# Shaping a nanobody against SsrA-binding protein

The nanobody covers a patch of strands, loops and helix on SsrA-binding protein from Mycoplasmatota. This surface mixes aromatic rings with charged side chains, many of them lysines.

Target sequence: MFKYSKIIMLMKIISNNKIAFRDYEILERFDTGIVLEGWEVKSARAGEVSLSNAFCSIYKNELWLKESFFKKYMLLKVDETKDRKLLMHKNEIRNLKFKLDTNHVTLIPLKIYFNNKSLIKVEIAIAKGLKKYDKRDKIAKEETQKRLQKIIKNY

Starting nanobody: QVQLVETGGGLVQPGGSLRLSCTASGYTFEYFNMNWVRQAPGKGLEWLSGINYNGGSTYYVDSVKGRFTISRDNAKNTLYLQMNSLQPDDTAVYFCARGQPNGNVGAPLRFWGQGTQVTVSS

The predicted pose of the binder on its target:
Amino acid sequence: MFKYSKIIMLMKIISNNKIAFRDYEILERFDTGIVLEGWEVKSARAGEVSLSNAFCSIYKNELWLKESFFKKYMLLKVDETKDRKLLMHKNEIRNLKFKLDTNHVTLIPLKIYFNNKSLIKVEIAIAKGLKKYDKRDKIAKEETQKRLQKIIKNY
Amino acid sequence: QVQLVETGGGLVQPGGSLRLSCTASGYTFEYFNMNWVRQAPGKGLEWLSGINYNGGSTYYVDSVKGRFTISRDNAKNTLYLQMNSLQPDDTAVYFCARGQPNGNVGAPLRFWGQGTQVTVSS
């Protein structure tokens, strides 16, 4: 029984990016580390992280998580959506850059979690956004219509 | 925070021209594909045109090909739509919308401007 308790603790999800699975076709997944400051680790332990607006980019052969949100505590003077460095072998980053440059795909985070060594990890994916005539495009258009109706009401 | 502000709408006679602008702030504009969408009175949303993040590829719905031209100036964080040969059926509210980074133009579209009214009337 104690081994099953340890297995249950092997992974703990901090946050899932539900938008990724709704709006994209996931083509290939990769596991990465992440460079965090102490306040960000505290927010991650509290589950106060959002990836819904986040994406990944590659600059000078470094992998970056952009527009991710980590909730600050109290009156800290920090940027809750600053760019955060992701950790991956450099040859893997070069292969990702090549795929991004040669295909119509994007690089998005899928989840952030604690691994079996209690390290914070980010799973990312090469993904393809759904086309405008897809069934999921209809859902996005309906959400846009609701936003437009709010604008009209406020006029 | 992401902000998109459209300008350049107005009243124009049939056959006339307008140039719409969309000024972006609160994000790195050159990372994202951008789009124009319109909504005519009493109708649903119609995607019109998209442009990739660096301006290298442009896309149009058939009804505007040859009349509308999408462009962008990444140095000014601005998206444009040049509209020529306007007809009464082009009367609508026109929105710019942020697309995906490095992916397809078009949907999903989650961030929109407030829109600008274009009216084509005698």

Residues are numbered sequentially along each chain, not by an antibody scheme. Target residues are always marked as such, and all others belong to the binder. Each trial makes swaps in the working design, the best variant so far, and is compared with it. All structures and outcomes here come from computation, not from measurement.

## CDR3 along the target's lysine-rich loop

Problem 1. What does P108V do in CDR3?

Solution. The swap is computed to be strongly favorable, and it enters the working design. Proline rests against target D23, whereas valine also reaches target Y24 and G129. The binder shifts, bringing A107 against target G129 and R110 against target D23. The branched side chain probably fills this space better, and valine also has a backbone NH that proline lacks.

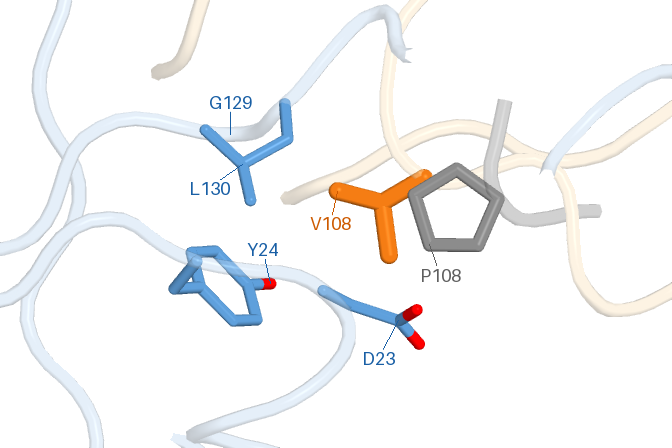
P108V beside target D23, Y24 and G129, with the old side chain gray, the new one orange and target residues blue. In every panel, a dashed line is a polar contact in that particular model; the description keeps to bonds found in a majority of the models.

Problem 2. How do F32Y, A107E and V108H fare together?

Solution. This variant is expected to be a much weaker binder. In the working design, F32 of CDR1 lies on target F55, A107 on target G129 and K131, and V108 on target D23, Y24 and G129. The variant cannot be placed reliably, so its contacts are unknown. Histidine may be too large or polar for valine's niche, but the trial does not isolate it.

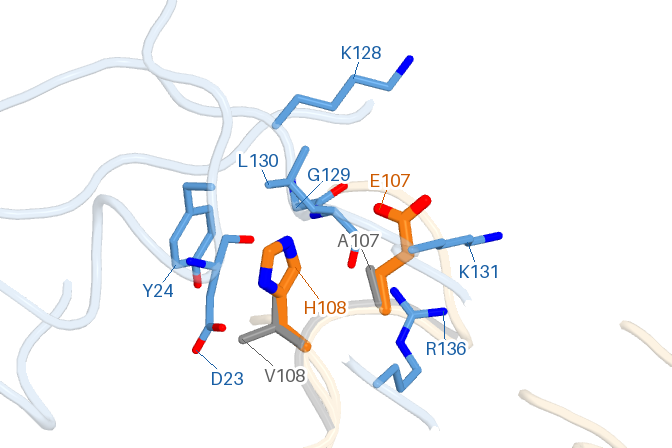
V108H and A107E, overlaid on the earlier pose, near target D23, Y24, G129 and K131.

Problem 3. What follows from adding a methyl group with G106A?

Solution. The addition is computed to be unfavorable. Glycine grazes target K131, while alanine finds no lasting partner, and in the shifted complex R110 no longer packs against target D23. Glycine may matter for the loop shape it permits more than for what it touches.

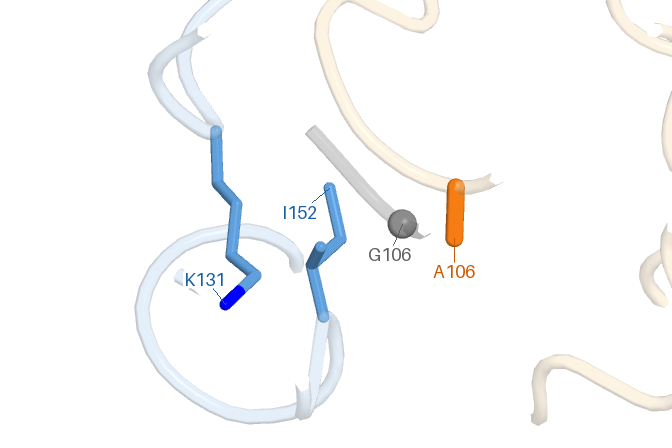
G106A with target K131 and I152.

## CDR1 and the target's strand surface

Problem 4. What happens when CDR1 takes Y27L, Y31W and F32L?

Solution. A weaker binder is expected. Position 27 still only brushes target E67, and L32 stays on target F55. W31 keeps the packing on target F55 and K66 and adds target S57, but loses tyrosine's hydrogen bond to target K66. As the binder moves, T28 gains a hydrogen bond to target E67 and R110 loses its packing on target D23. These mixed changes point to no single cause.

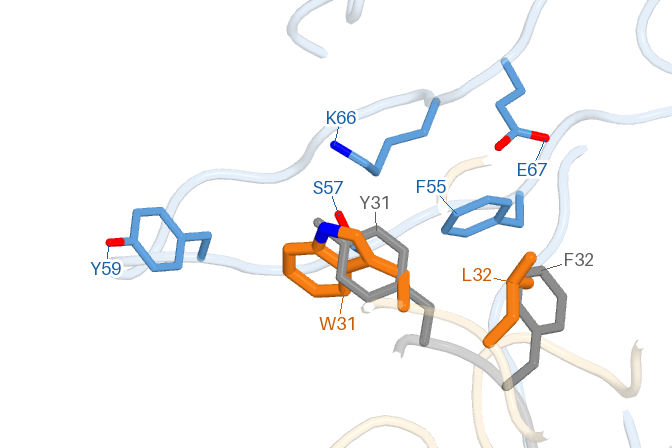
Y31W and F32L with target F55, S57 and K66.

## CDR3 around target K131 and N53

Problem 5. What is the effect of N104E, G106P and F111Y?

Solution. The combination is computed to be highly unfavorable. N104 only skims target H104, K128 and K131, whereas E104 forms a salt bridge with target K131. The binder shifts, position 106 trades its light touch on target K131 for packing on target Y155, and position 111 loses its faint contact with target N53. Proline's rigid backbone may distort the loop, a cost the salt bridge would not necessarily repay.

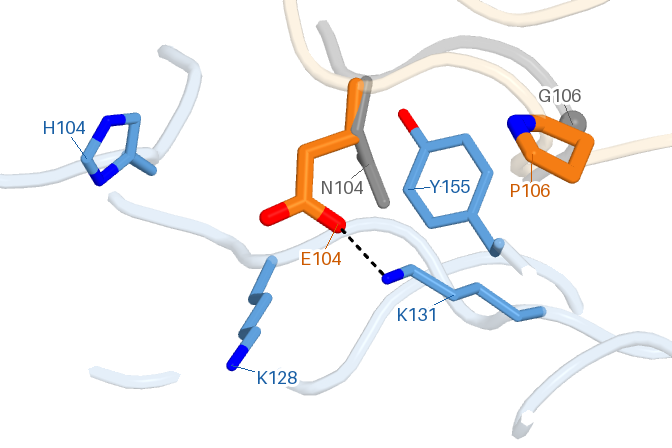
N104E and G106P near target K131 and Y155, with the old binder overlaid on the new pose.

Problem 6. How does the set N104Y, A107E and F111Y compare?

Solution. Binding is expected to be about the same, so the working design stands. Y104 turns a glancing contact with target H104 into packing and a hydrogen bond. E107 keeps alanine's partners, adds target L130 and forms a salt bridge with target K128. Y111 stays at the fringe of target N53, and a shift lets T28 hydrogen-bond to target E67. The new polar contacts may only offset the cost of shedding water.

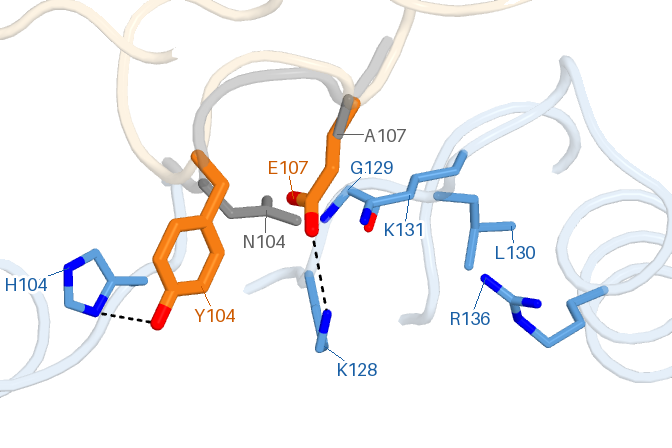
A107E and N104Y with target H104, K128, L130 and K131.

Problem 7. Where do F32L, N104S and G106E lead?

Solution. They give what is expected to be a far weaker binder. No dependable complex emerges to show what becomes of the packing of position 32 on target F55, or the light contacts of positions 104 and 106 near target K131. Given trial 3, the loss of glycine is a plausible contributor.

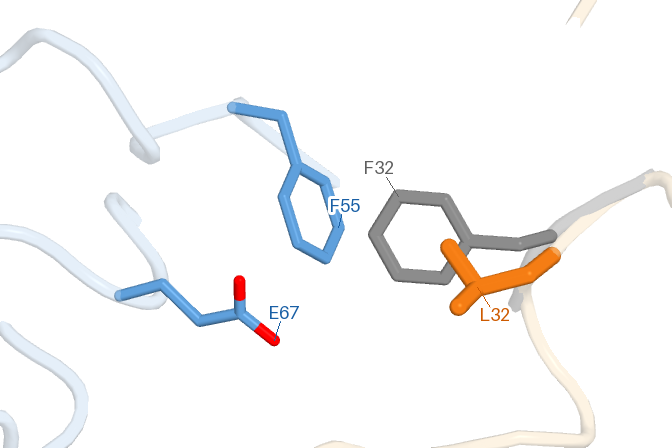
F32L, overlaid on the earlier pose, with target F55 and E67.

Problem 8. What does G106D do alone?

Solution. This single swap is computed to be strongly unfavorable. Glycine sits at the edge of target K131, but with aspartate the binder has no trustworthy placement. A nearby lysine is evidently not enough to make an acid suitable, perhaps because the loop needs glycine's small size and flexibility.

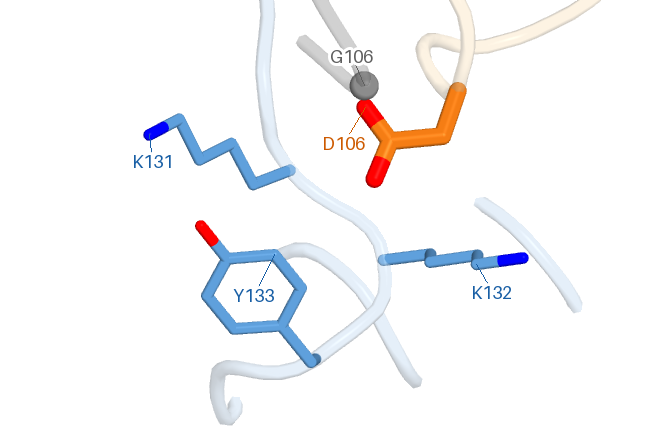
G106D with target K131, K132 and Y133.

Problem 9. What comes of N104D, R110K and F111Y?

Solution. The result is expected to be a weaker binder. In a shifted complex, D104 settles against target K131 and Y111 hydrogen-bonds to target N53, both previously faint contacts. K110 keeps arginine's hydrogen bond to the backbone of target S52, but loses the packing on target I19 and D23 and the salt bridge to the latter. This suggests that charge alone cannot replace arginine's broad, flat tip, although the other swaps may contribute.

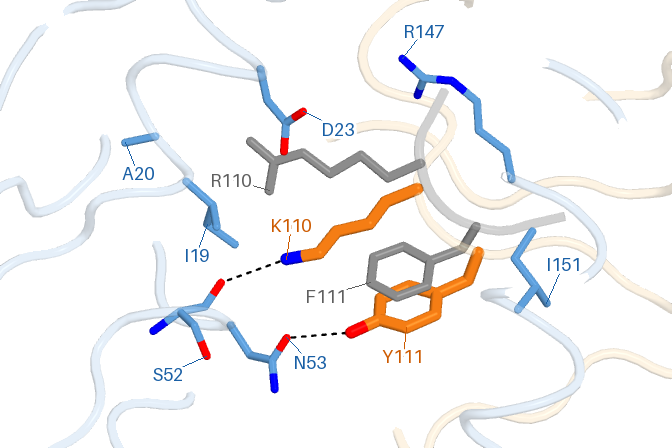
R110K and F111Y with target I19, D23, S52 and N53.

## CDR1 and CDR3 around target F55 and T106

Problem 10. How does the design respond to Y27F, N102F and N104E?

Solution. The set is computed to be favorable, and all three swaps are carried forward. N102 hydrogen-bonds to the backbone of target L100 and V105, whereas F102 lies against target F55 and S57. F27 loses a marginal contact with target E67, and E104 touches the target as lightly as asparagine does. With the accompanying shift, R110 gains a hydrogen bond to target N53 and stops packing on target D23. The new aromatic packing is a likely source of the gain, but it is not tested alone.

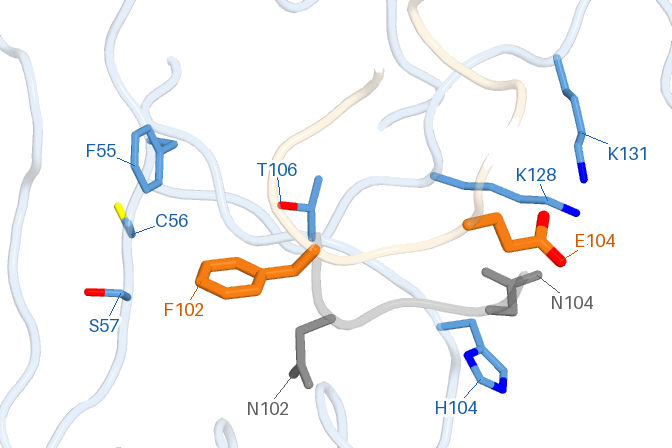
N102F and N104E with target F55, S57, H104 and K131.

Problem 11. What do P101V and G103A do to this working design?

Solution. They are computed to be very unfavorable. Beforehand, P101 rests on target F55 and its backbone hydrogen-bonds to target T106, while G103 brushes target H104 and V105. Afterward, the binder's position is too uncertain to read contacts from. Replacing both a rigid proline and a flexible glycine may change the loop's path.

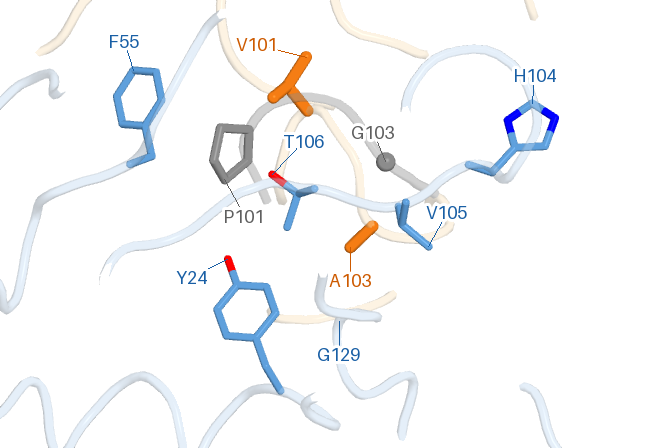
P101V and G103A, overlaid on the earlier pose, with target F55, H104, V105 and T106.

Problem 12. How does G103D fare by itself?

Solution. A much weaker binder is expected. Where glycine makes only light contact, aspartate packs against target V105 and hydrogen-bonds to the backbone of target G129. The binder moves, E104 gains packing on target H104 and a salt bridge with target K128, and R110 loses its bond to target N53. The contacts do not explain so large a drop. Loop strain or a partly buried charge might.

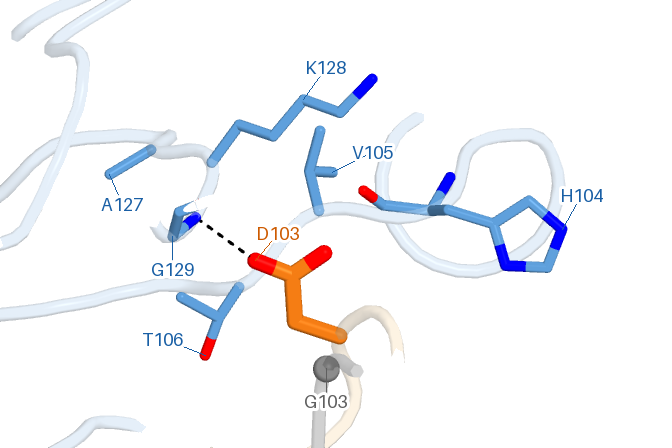
G103D with target H104, V105, K128 and G129.

Problem 13. What results from Q100I and V108I?

Solution. The pair is computed to be markedly unfavorable. I100 stays on target Y24 but cannot make glutamine's hydrogen bond to the backbone of target G129. I108 retains target D23, yet loses valine's packing on target Y24 and G129 and its backbone pairing with target L130. The shift also parts A107 from target G129 and breaks the bond from R110 to target N53. Extra bulk at 108, lost polarity at 100, or both may unseat the loop.

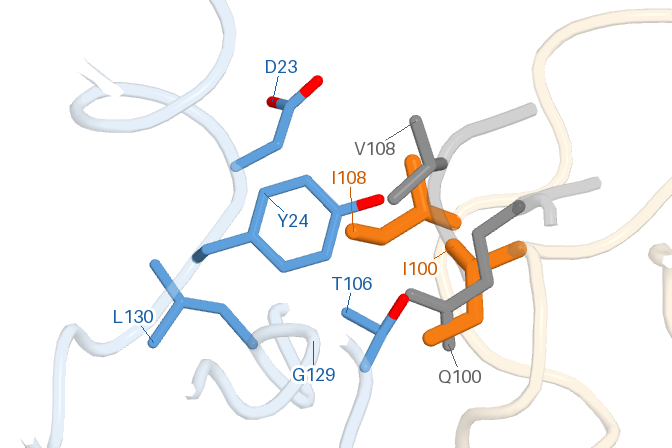
V108I and Q100I with target D23, Y24, G129 and L130.

Problem 14. What is the outcome of Y31K with G106A?

Solution. The variant is expected to be a far weaker binder. Y31 lies against target F55 and K66 and hydrogen-bonds to the latter, while K31 holds no stable contact. A106 grazes target Y133 as well as target K131, and in the altered pose Q100 loses its bond to target G129. Lysine removes a ring and may be repelled by target K66, but G106A, unfavorable alone in trial 3, probably shares the cost.

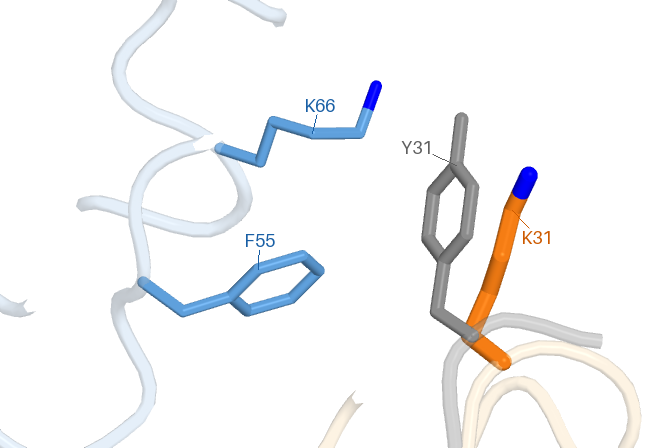
Y31K with target F55 and K66.

## CDR3 between target H104 and G129

Problem 15. What changes with Q100N and E104N?

Solution. This variant is expected to be a stronger binder and becomes the working design. The shorter N100 stays on target Y24 and hydrogen-bonds to target T106 in place of target G129. Unlike the loosely placed glutamate, N104 pairs backbone to backbone with target H104, and both packs against target G129 and bonds to its backbone. As the binder adjusts, P101 gains packing on target T106 and Y31 loses its hydrogen bond to target K66. N104 is the starting residue and makes only faint contacts in earlier designs, so its closer fit probably depends on its changed neighbors.

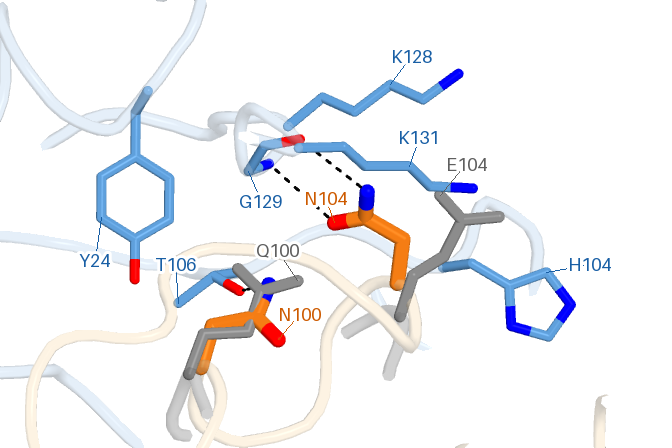
E104N and Q100N with target Y24, H104, T106 and G129.

Problem 16. What do G103D and N104L do together?

Solution. They are computed to be strongly unfavorable. In the working design, the backbone of G103 bonds to target T106, and N104 links target H104 and G129. The variant yields no reliable arrangement to compare. G103D is already costly alone in trial 12, so the share due to leucine, which lacks asparagine's polar amide, is unknown.

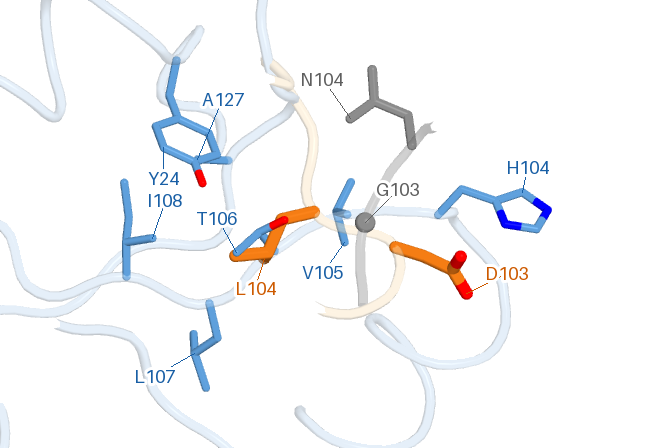
N104L and G103D, overlaid on the earlier pose, with target H104, V105 and T106.

## The whole interface

The best design is that of trial 15, which differs from the start by Y27F, Q100N, N102F and P108V. It is expected to be a much stronger binder than the start, and its interface is predicted with confidence.

Final nanobody: QVQLVETGGGLVQPGGSLRLSCTASGFTFEYFNMNWVRQAPGKGLEWLSGINYNGGSTYYVDSVKGRFTISRDNAKNTLYLQMNSLQPDDTAVYFCARGNPFGNVGAVLRFWGQGTQVTVSS

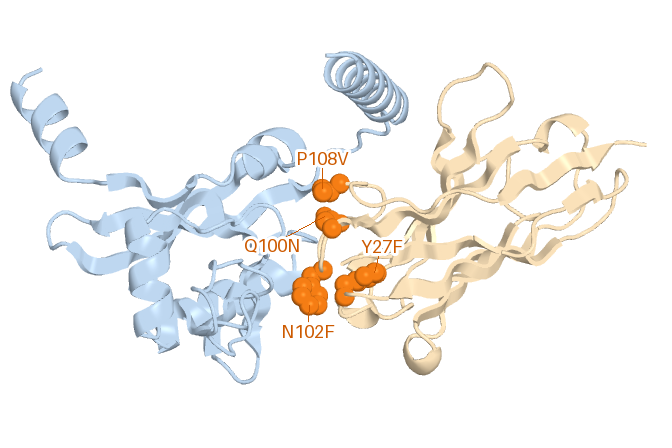
The final complex, with the target pale blue, the binder pale orange and the side chains that differ from the start as orange spheres.

The predictions favor an interface carried mainly by CDR3, with help from CDR1. Rings at Y31, F32, P101 and F102 gather around target F55. Short amides at 100 and 104, together with the loop's backbone, hydrogen-bond to target H104, T106 and G129. A compact valine at 108, the one gain traced to a single swap, fits against target D23, Y24 and G129 and pairs with the backbone of target L130. Arginine at 110 spans target I19, D23 and S52 despite the like charge of target R22 nearby. W47 and L109 cover target Y133, though neither is varied.

The predictions also favor keeping glycine at 103 and 106, where every variant carrying a replacement does worse. Less certainly, because the swaps come in groups, they disfavor bulkier residues at 108, lysine at 31 or 110, and replacing F32 or P101. They give no general reward for adding acids to meet the target's lysines, and appear instead to prefer a loop that keeps its shape and lies close along the target's backbone.